The site on this 2Fe-2S ferredoxin-type domain-containing protein from Cyanophyceae poses a mixed chemical problem. A loop rich in glycine and cysteine presents backbone groups, small side chains and a charged arginine, while a neighbouring helix presents bulky hydrophobic residues. A binder has to complement both surfaces at once.

Target sequence: MNKKLCKISFEQNYPDIHLNKNDNLSEYLTIQNSPILFGCRTGICGTCLVSIKGDIPPPSEEEKEILEIFAPENPQARLACQIQLTNDIEISPLT

The starting design is an 84-residue minibinder: SRKRKILNLLERMADLVADMADEGERRLVREIRRDIRRLKSVESKREVMRIMDRIMENARKIRRVSEEMVYSFYVLGMHLIKAL

Computed backbone of the complex, before any changes:
Amino acid sequence: MNKKLCKISFEQNYPDIHLNKNDNLSEYLTIQNSPILFGCRTGICGTCLVSIKGDIPPPSEEEKEILEIFAPENPQARLACQIQLTNDIEISPLT
Amino acid sequence: SRKRKILNLLERMADLVADMADEGERRLVREIRRDIRRLKSVESKREVMRIMDRIMENARKIRRVSEEMVYSFYVLGMHLIKAL
């Protein structure tokens, strides 16, 4: 965990983005630089539902409850606005 | 039930919108909450879409509510339809 920057990789149409550890994705990802949409930014609406791979903290119990509503039985599903960015990730929308 | 859980999330969205509304916009929040209550007894896709359109229209009139926040209501509405 000694990286200065975390790499965010997307689908083929978007260049990688580098952010600081613990940067909030919803503050930096836009419709110009990512395929990810944000809505309420509080982890309840499901607009930012993504499939994600990476060595990052698991979802909270509250996020797990929301994920059961929107993406049951999908172990890669996360709410992008709730991600603690601690390492490189690959991310794509599920909405 | 999944329908009940989604309705609870809509109520939480209304709470967020209420925190953003000024004094002159409180009527819009009351109409949004009234429409969410109406959704509890609705079982048709068409009627859910109609009510959600009205919620979104009212939310859009609140100055601090962004188009992203309005879109959040649409997303919840689509999930509600799937849960009917």

All structures and outcomes here are computed predictions, plausible but untested by experiment.

The binder uses its first and fourth helices. From helix 1, Leu9 lies against the target's helical residues Ile66, Ile69 and Phe70, while Met13 and Leu16 meet the loop, which spans target Leu37 to Thr47. From helix 4, Glu68, Met69, Tyr71, Ser72 and Val75 line that loop, His79 meets target Phe70, and Leu76 reaches both surfaces. Each trial edits the working design, meaning the best so far, and is compared with it.

## Trial 1: Position 76

Changing leucine 76 to tryptophan in helix 4 is predicted to impair binding severely. The leucine rests against target Cys45 and Phe70, whereas with tryptophan the binder cannot be placed reliably. The large indole probably does not fit where loop and helix meet, and leucine stays.

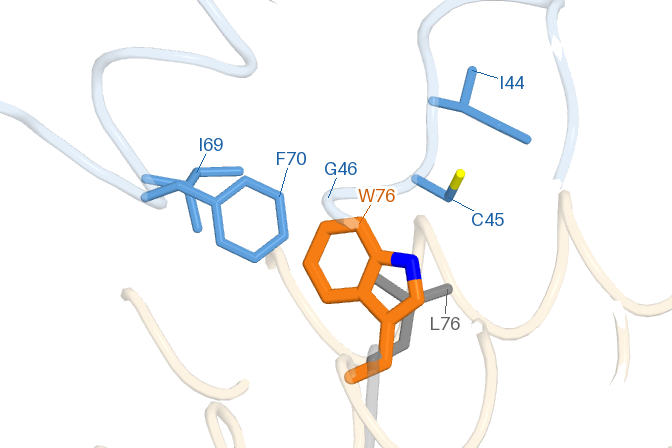
Leucine 76 to tryptophan near target Cys45 and Phe70, with the old side chain gray, the new one orange and target residues blue. In every panel, a dashed line is a polar contact in that particular model; a bond that most other predictions lack is treated as absent in the text.

## Trial 2: Position 72

The edit of serine 72 to glycine, also in helix 4, is predicted to improve binding. Serine hydrogen-bonds to the backbone of target Cys40 and touches Cys45; glycine only grazes Cys45 and Thr47. Meanwhile, binder Met13 gains contact with target Cys45, and binder Leu16 with target Ile44. Removing the side chain may let the binder settle closer to the loop, repaying the lost hydrogen bond. Gly72 enters the working design.

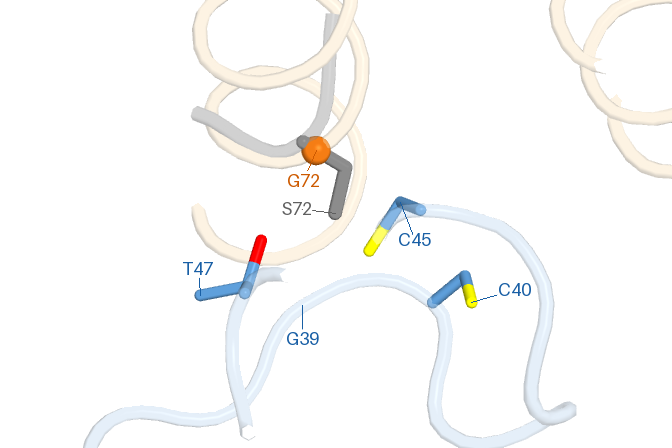
Serine 72 to glycine beside target Cys40, Cys45 and Thr47.

## Trial 3: Position 38

Switching arginine 38 to aspartate in helix 2 leaves predicted binding about the same. Neither residue makes a lasting contact with the target, which probably explains why even a charge reversal matters so little. The edit is not kept.

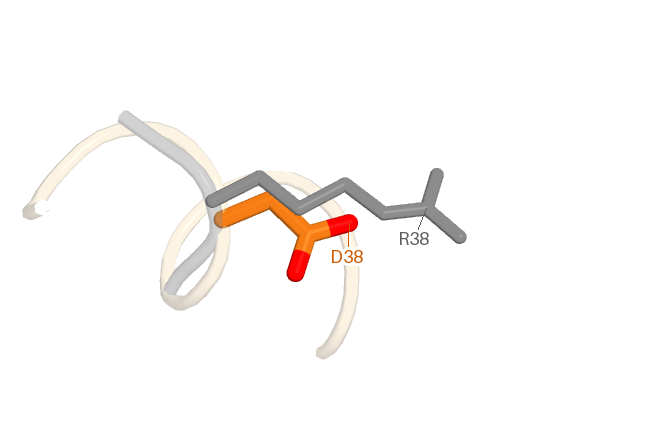
Arginine 38 to aspartate, with no target residue close enough to draw.

## Trial 4: Position 68

In helix 4, glutamate 68 to methionine is predicted to impair binding. Glutamate forms a salt bridge with target Arg41 and lies against Phe38 and Gly39. Methionine retains only the Phe38 contact, suggesting that a neutral chain cannot make up for the lost charge pairing. Glutamate is retained.

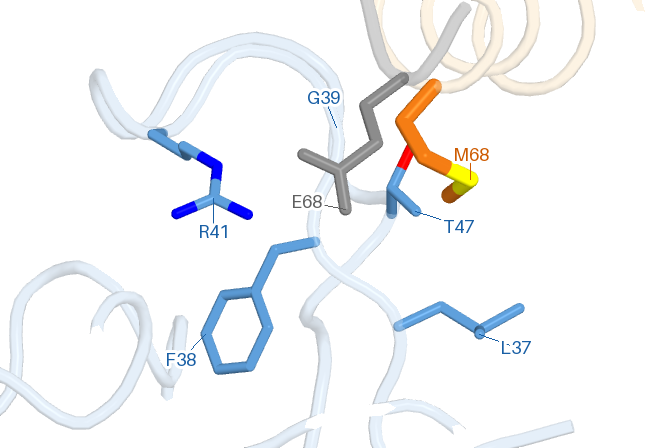
Glutamate 68 to methionine near target Phe38, Gly39 and Arg41.

## Trial 5: Position 57

Predicted binding is essentially unchanged by glutamate 57 to arginine. This helix 3 position does not steadily engage the target with either charge, and the working design stays as it is.

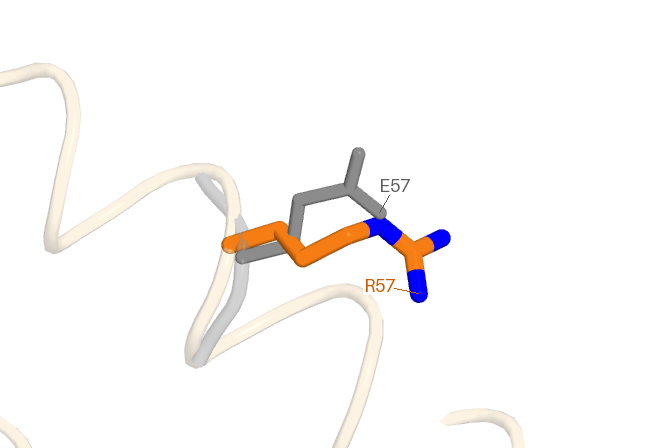
Glutamate 57 to arginine, with no target residue in drawing range.

## Trial 6: Positions 5 and 9

Together, lysine 5 to isoleucine and leucine 9 to phenylalanine in helix 1 are predicted to impair binding greatly. Position 5 still touches target Ile69, and binder Arg2 gains packing there. Phe9, however, keeps target Ile44 and Ile66 while losing Ile69 and Phe70. A poorly fitting ring is a plausible cause, although this trial cannot separate the edits. Both are dropped.

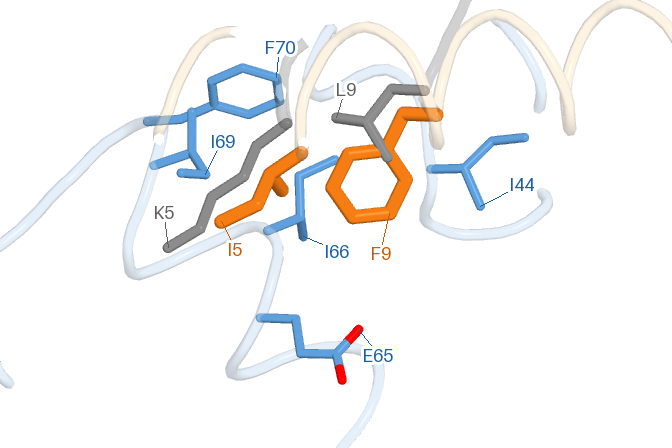
Leucine 9 to phenylalanine and lysine 5 to isoleucine near target Ile44, Ile66, Ile69 and Phe70.

## Trial 7: Position 38

Changing arginine 38 to leucine has no appreciable effect on predicted binding. Like aspartate before it, the hydrophobic replacement finds no steady partner on the target, consistent with this part of helix 2 lying outside the interface. Arginine remains.

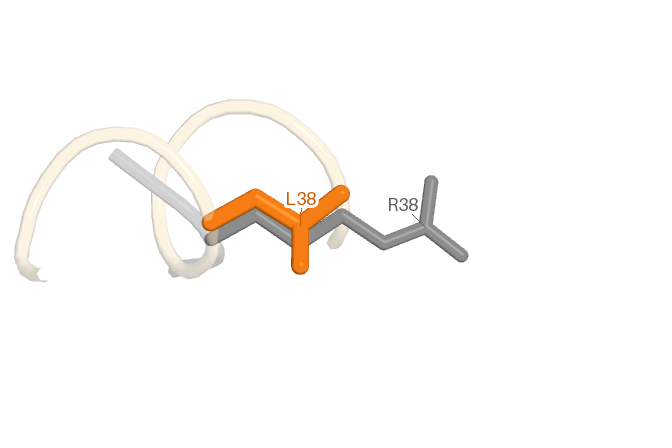
Arginine 38 to leucine, with no target residue near enough to show.

## Trial 8: Position 9

The edit of leucine 9 to arginine is predicted to impair binding sharply. Arginine keeps contact with target Ile44 and Ile66, and adds a hydrogen bond to the Gly43 backbone and a salt bridge with Glu65. It gives up Ile69 and Phe70, though. The polar bonds apparently cannot offset that lost packing and the cost of placing a charge among hydrophobic groups, so leucine stays.

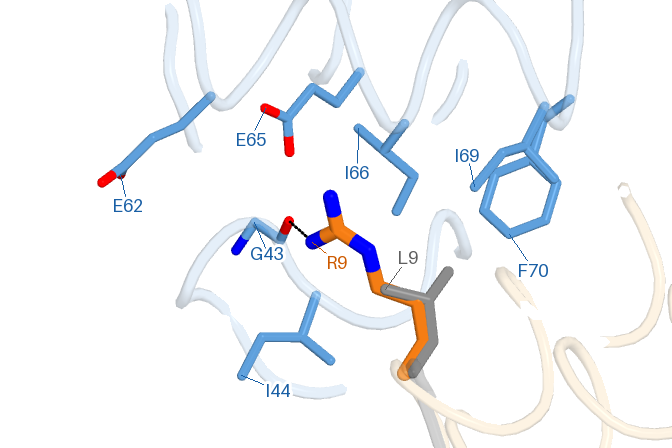
Leucine 9 to arginine among target Gly43, Glu65, Ile66, Ile69 and Phe70.

## Trial 9: Positions 16 and 69

Pairing leucine 16 to phenylalanine with methionine 69 to glutamine is predicted to impair binding substantially. In helix 1, Phe16 keeps target Thr42 but trades Ile44 for Cys40. In helix 4, Met69 sits against target Cys40, whereas the more polar Gln69 only brushes it and Gly39. Either edit could disturb the fit around the loop, and neither is kept.

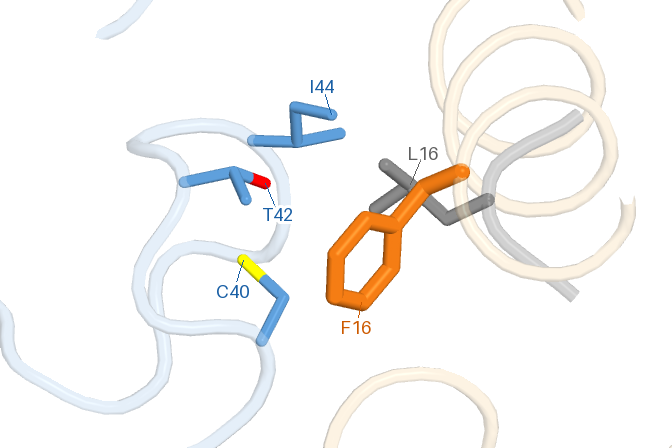
Leucine 16 to phenylalanine beside target Cys40, Thr42 and Ile44.

## Trial 10: Position 9

Changing leucine 9 to methionine is predicted to impair binding severely. Both side chains touch target Ile44, Ile66, Ile69 and Phe70, so the contacts do not explain the loss. Perhaps branched leucine fills the space better than flexible methionine, which also gives up more freedom when held in place. The working design keeps leucine.

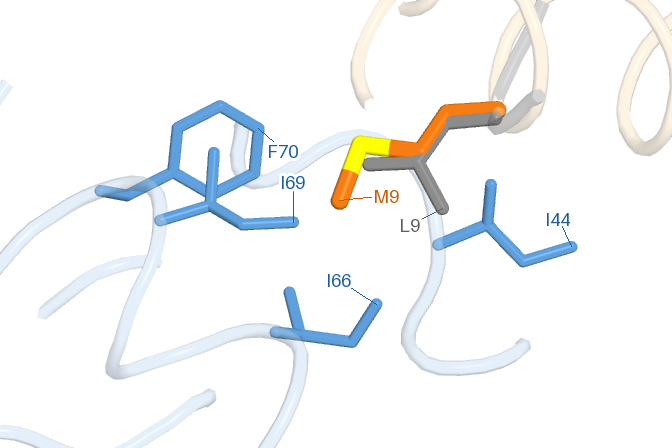
Leucine 9 to methionine near target Ile44, Ile66, Ile69 and Phe70.

## Trial 11: Position 5

With lysine 5 to arginine in helix 1, predicted binding holds about level. Both long, positively charged side chains lean on target Ile69, probably through their hydrocarbon stems. The edit is not carried forward.

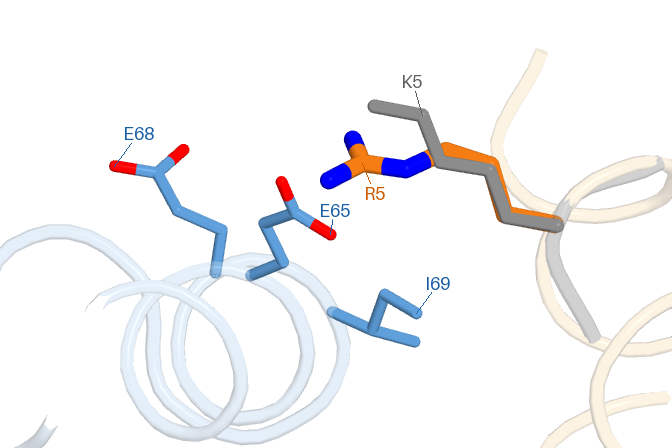
Lysine 5 to arginine near the target's Glu65, Glu68 and Ile69.

## Trial 12: Position 72

Converting glycine 72 to leucine is predicted to impair binding drastically. Glycine makes only glancing contact with target Cys45 and Thr47, and with leucine no dependable arrangement of the complex emerges. Glycine, serine and leucine fare progressively worse as they grow, suggesting very little room between helix 4 and the loop. Gly72 stays.

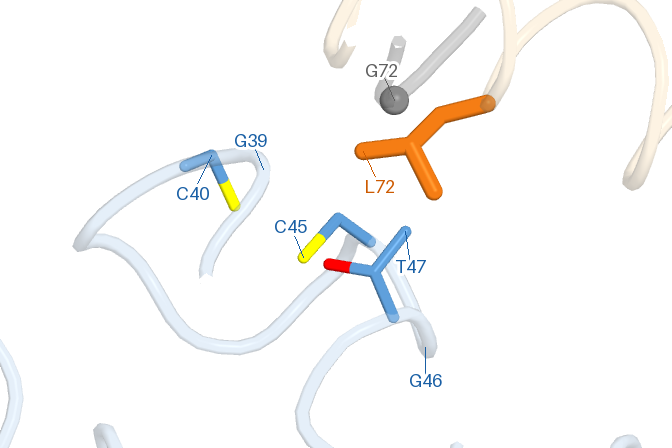
Glycine 72 to leucine beside target Cys40, Cys45, Gly46 and Thr47.

## Trial 13: Positions 9 and 76

Made together, leucine 9 to phenylalanine and leucine 76 to aspartate are predicted to impair binding greatly. Phe9 keeps the target helix this time but loses Ile44. Asp76 still touches target Cys45 and Phe70 and adds a hydrogen bond to the Gly46 backbone. Binder Ile6 and Val75 gain target Phe70 and Gly46, respectively, while binder Glu68 loses target Gly39. Burying a carboxylate may be costly, but the ring could also be responsible. Both edits are discarded.

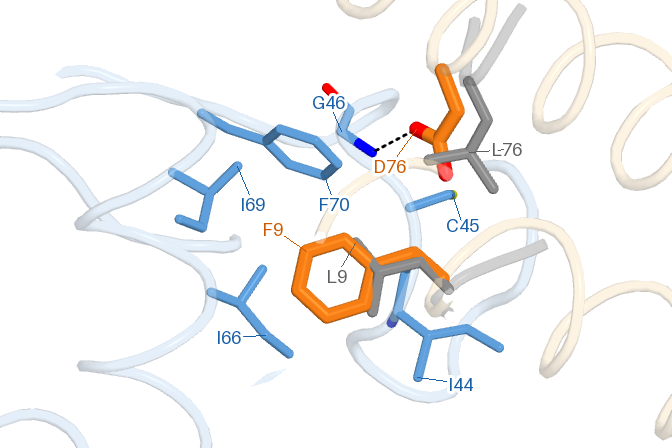
Leucine 9 to phenylalanine and leucine 76 to aspartate near target Ile44, Cys45, Gly46 and Phe70.

## Trial 14: Positions 13 and 76

Combining methionine 13 to phenylalanine with leucine 76 to valine is predicted to impair binding by a wide margin. In helix 1, Phe13 preserves contact with target Cys40, Ile44 and Cys45. The shorter Val76 reaches target Cys45 but no longer Phe70, and binder Arg12 loses its salt bridge with target Glu62. Crowding at 13 or a gap at 76 could contribute; neither edit is adopted.

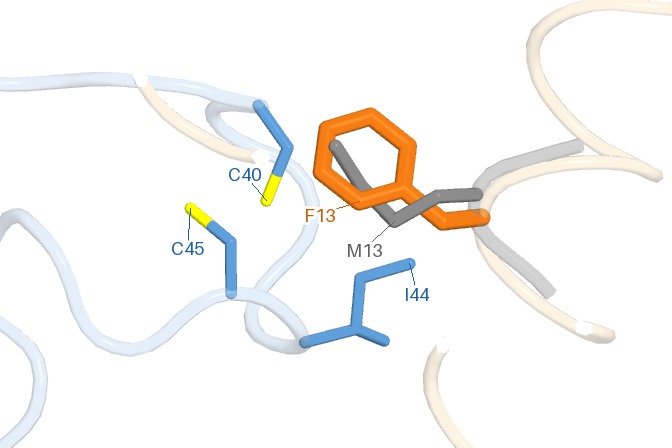
Methionine 13 to phenylalanine beside target Cys40, Ile44 and Cys45.

## Trial 15: Position 75

Valine 75 to isoleucine in helix 4 makes little difference to predicted binding. Either branched side chain rests on target Thr47, and the extra carbon finds no new partner. Valine remains in the working design.

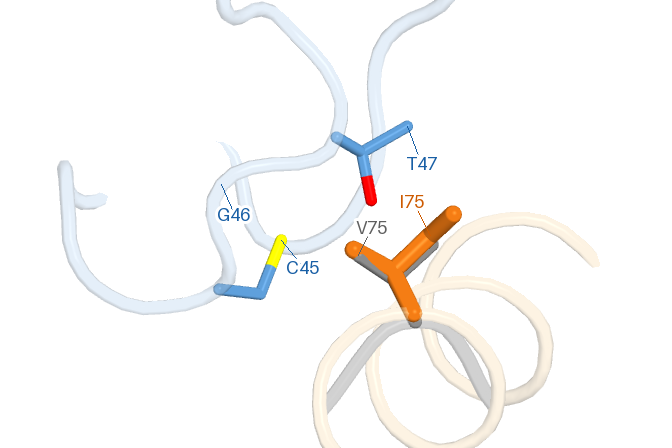
Valine 75 to isoleucine near target Cys45, Gly46 and Thr47.

## Trial 16: Positions 68 and 79

Jointly, glutamate 68 to aspartate and histidine 79 to asparagine in helix 4 are predicted to improve binding. Asp68 preserves the salt bridge with target Arg41 and the contacts with Phe38 and Gly39, and Asn79 still meets target Phe70. Binder Arg12 loses its salt bridge with target Glu62, so the contacts offer no clear reason for the gain. Smaller side chains may fit more comfortably, but neither edit can be credited alone. Both join the working design.

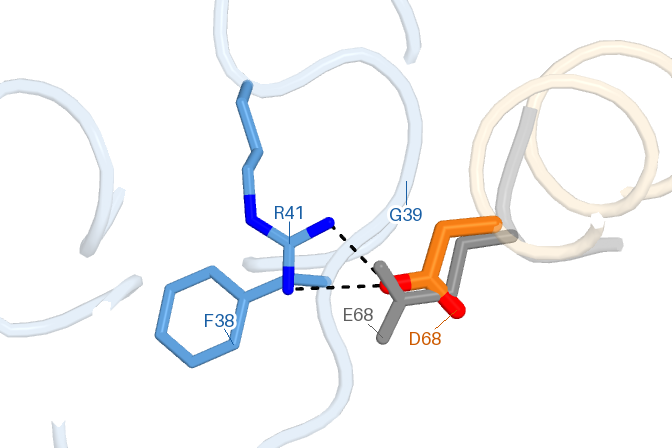
Glutamate 68 to aspartate beside target Phe38, Gly39 and Arg41.

## Trial 17: Positions 68 and 69

Changing aspartate 68 to methionine and methionine 69 to tyrosine is predicted to impair binding heavily. Met68 keeps target Phe38 but loses Gly39 and the Arg41 salt bridge, while Tyr69 stays on target Cys40. Binder Tyr71 loses target Leu37, although binder Arg12 regains its pairing with target Glu62. Trial 4 suggests that removing the acid contributes, and the bulky tyrosine may add to the cost. Neither edit is kept.

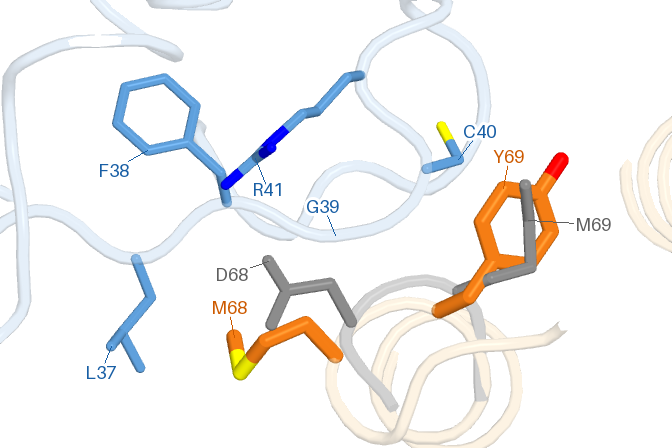
Aspartate 68 to methionine and methionine 69 to tyrosine near target Phe38, Cys40 and Arg41.

## Trial 18: Positions 13 and 76

The edits methionine 13 to lysine and leucine 76 to asparagine are together predicted to impair binding severely. The original residues jointly cover target Cys40, Ile44, Cys45 and Phe70; after the edits, the binder's placement is too uncertain to assign contacts. A charge and an amide probably suit this largely nonpolar patch poorly, though their separate effects are unknown. The working design is unchanged.

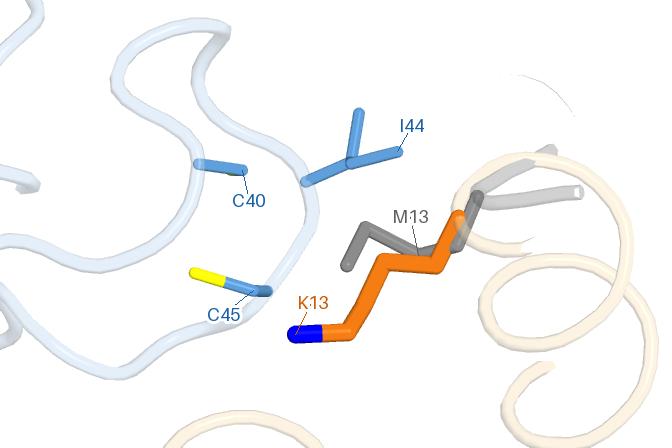
Methionine 13 to lysine near target Cys40, Ile44 and Cys45.

## Trial 19: Position 9

Leucine 9 to arginine, now alongside Asp68 and Asn79, is again predicted to impair binding sharply. Arginine hydrogen-bonds to the backbones of target Gly43 and Glu62, pairs with Glu65 and touches Ile44 and Ile66, but abandons Ile69 and Phe70. Binder Tyr71 also loses target Leu37. Polar bonds once more seem a poor substitute for leucine's fit, and the edit is dropped.

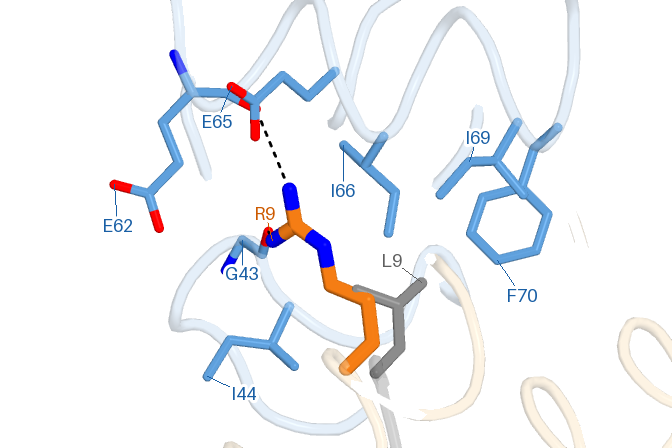
Leucine 9 to arginine among target Gly43, Glu62, Glu65, Ile69 and Phe70.

## The resulting design

The best design overall carries serine 72 to glycine, glutamate 68 to aspartate and histidine 79 to asparagine, which together are predicted to improve binding over the start. Its interface is modelled with confidence.

Final sequence: SRKRKILNLLERMADLVADMADEGERRLVREIRRDIRRLKSVESKREVMRIMDRIMENARKIRRVSEDMVYGFYVLGMNLIKAL

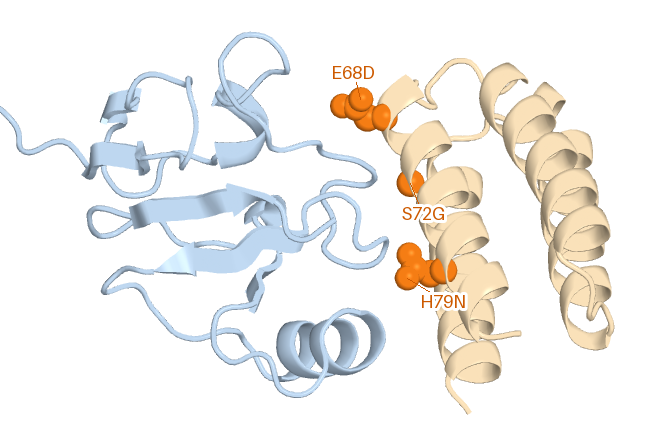
The final complex, with the target pale blue, the binder pale orange and side chains that differ from the start as orange spheres.

For this target, the predictions favor a closely fitted hydrophobic centre on binder helices 1 and 4. Leu9 covers target Ile66, Ile69 and Phe70, and even methionine is a poor replacement. Met13 covers target Cys40, Ile44 and Cys45, and Leu76 bridges target Cys45 and Phe70, with binder Leu16 and Met69 extending the packing along the loop. The case for keeping Met13, Leu16 and Met69 rests only on paired edits.

Against the loop, the predictions favor glycine at binder position 72 and an acid at 68 to pair with target Arg41, best seen as Asp68 combined with Asn79. Conservative edits at 5 and 75 are tolerated, and those at the remote positions 38 and 57 offer no gain. The changes to avoid are added bulk at 72 or 76, loss of the acid at 68, and charged, polar or aromatic replacements in the hydrophobic centre, even when they bring new hydrogen bonds.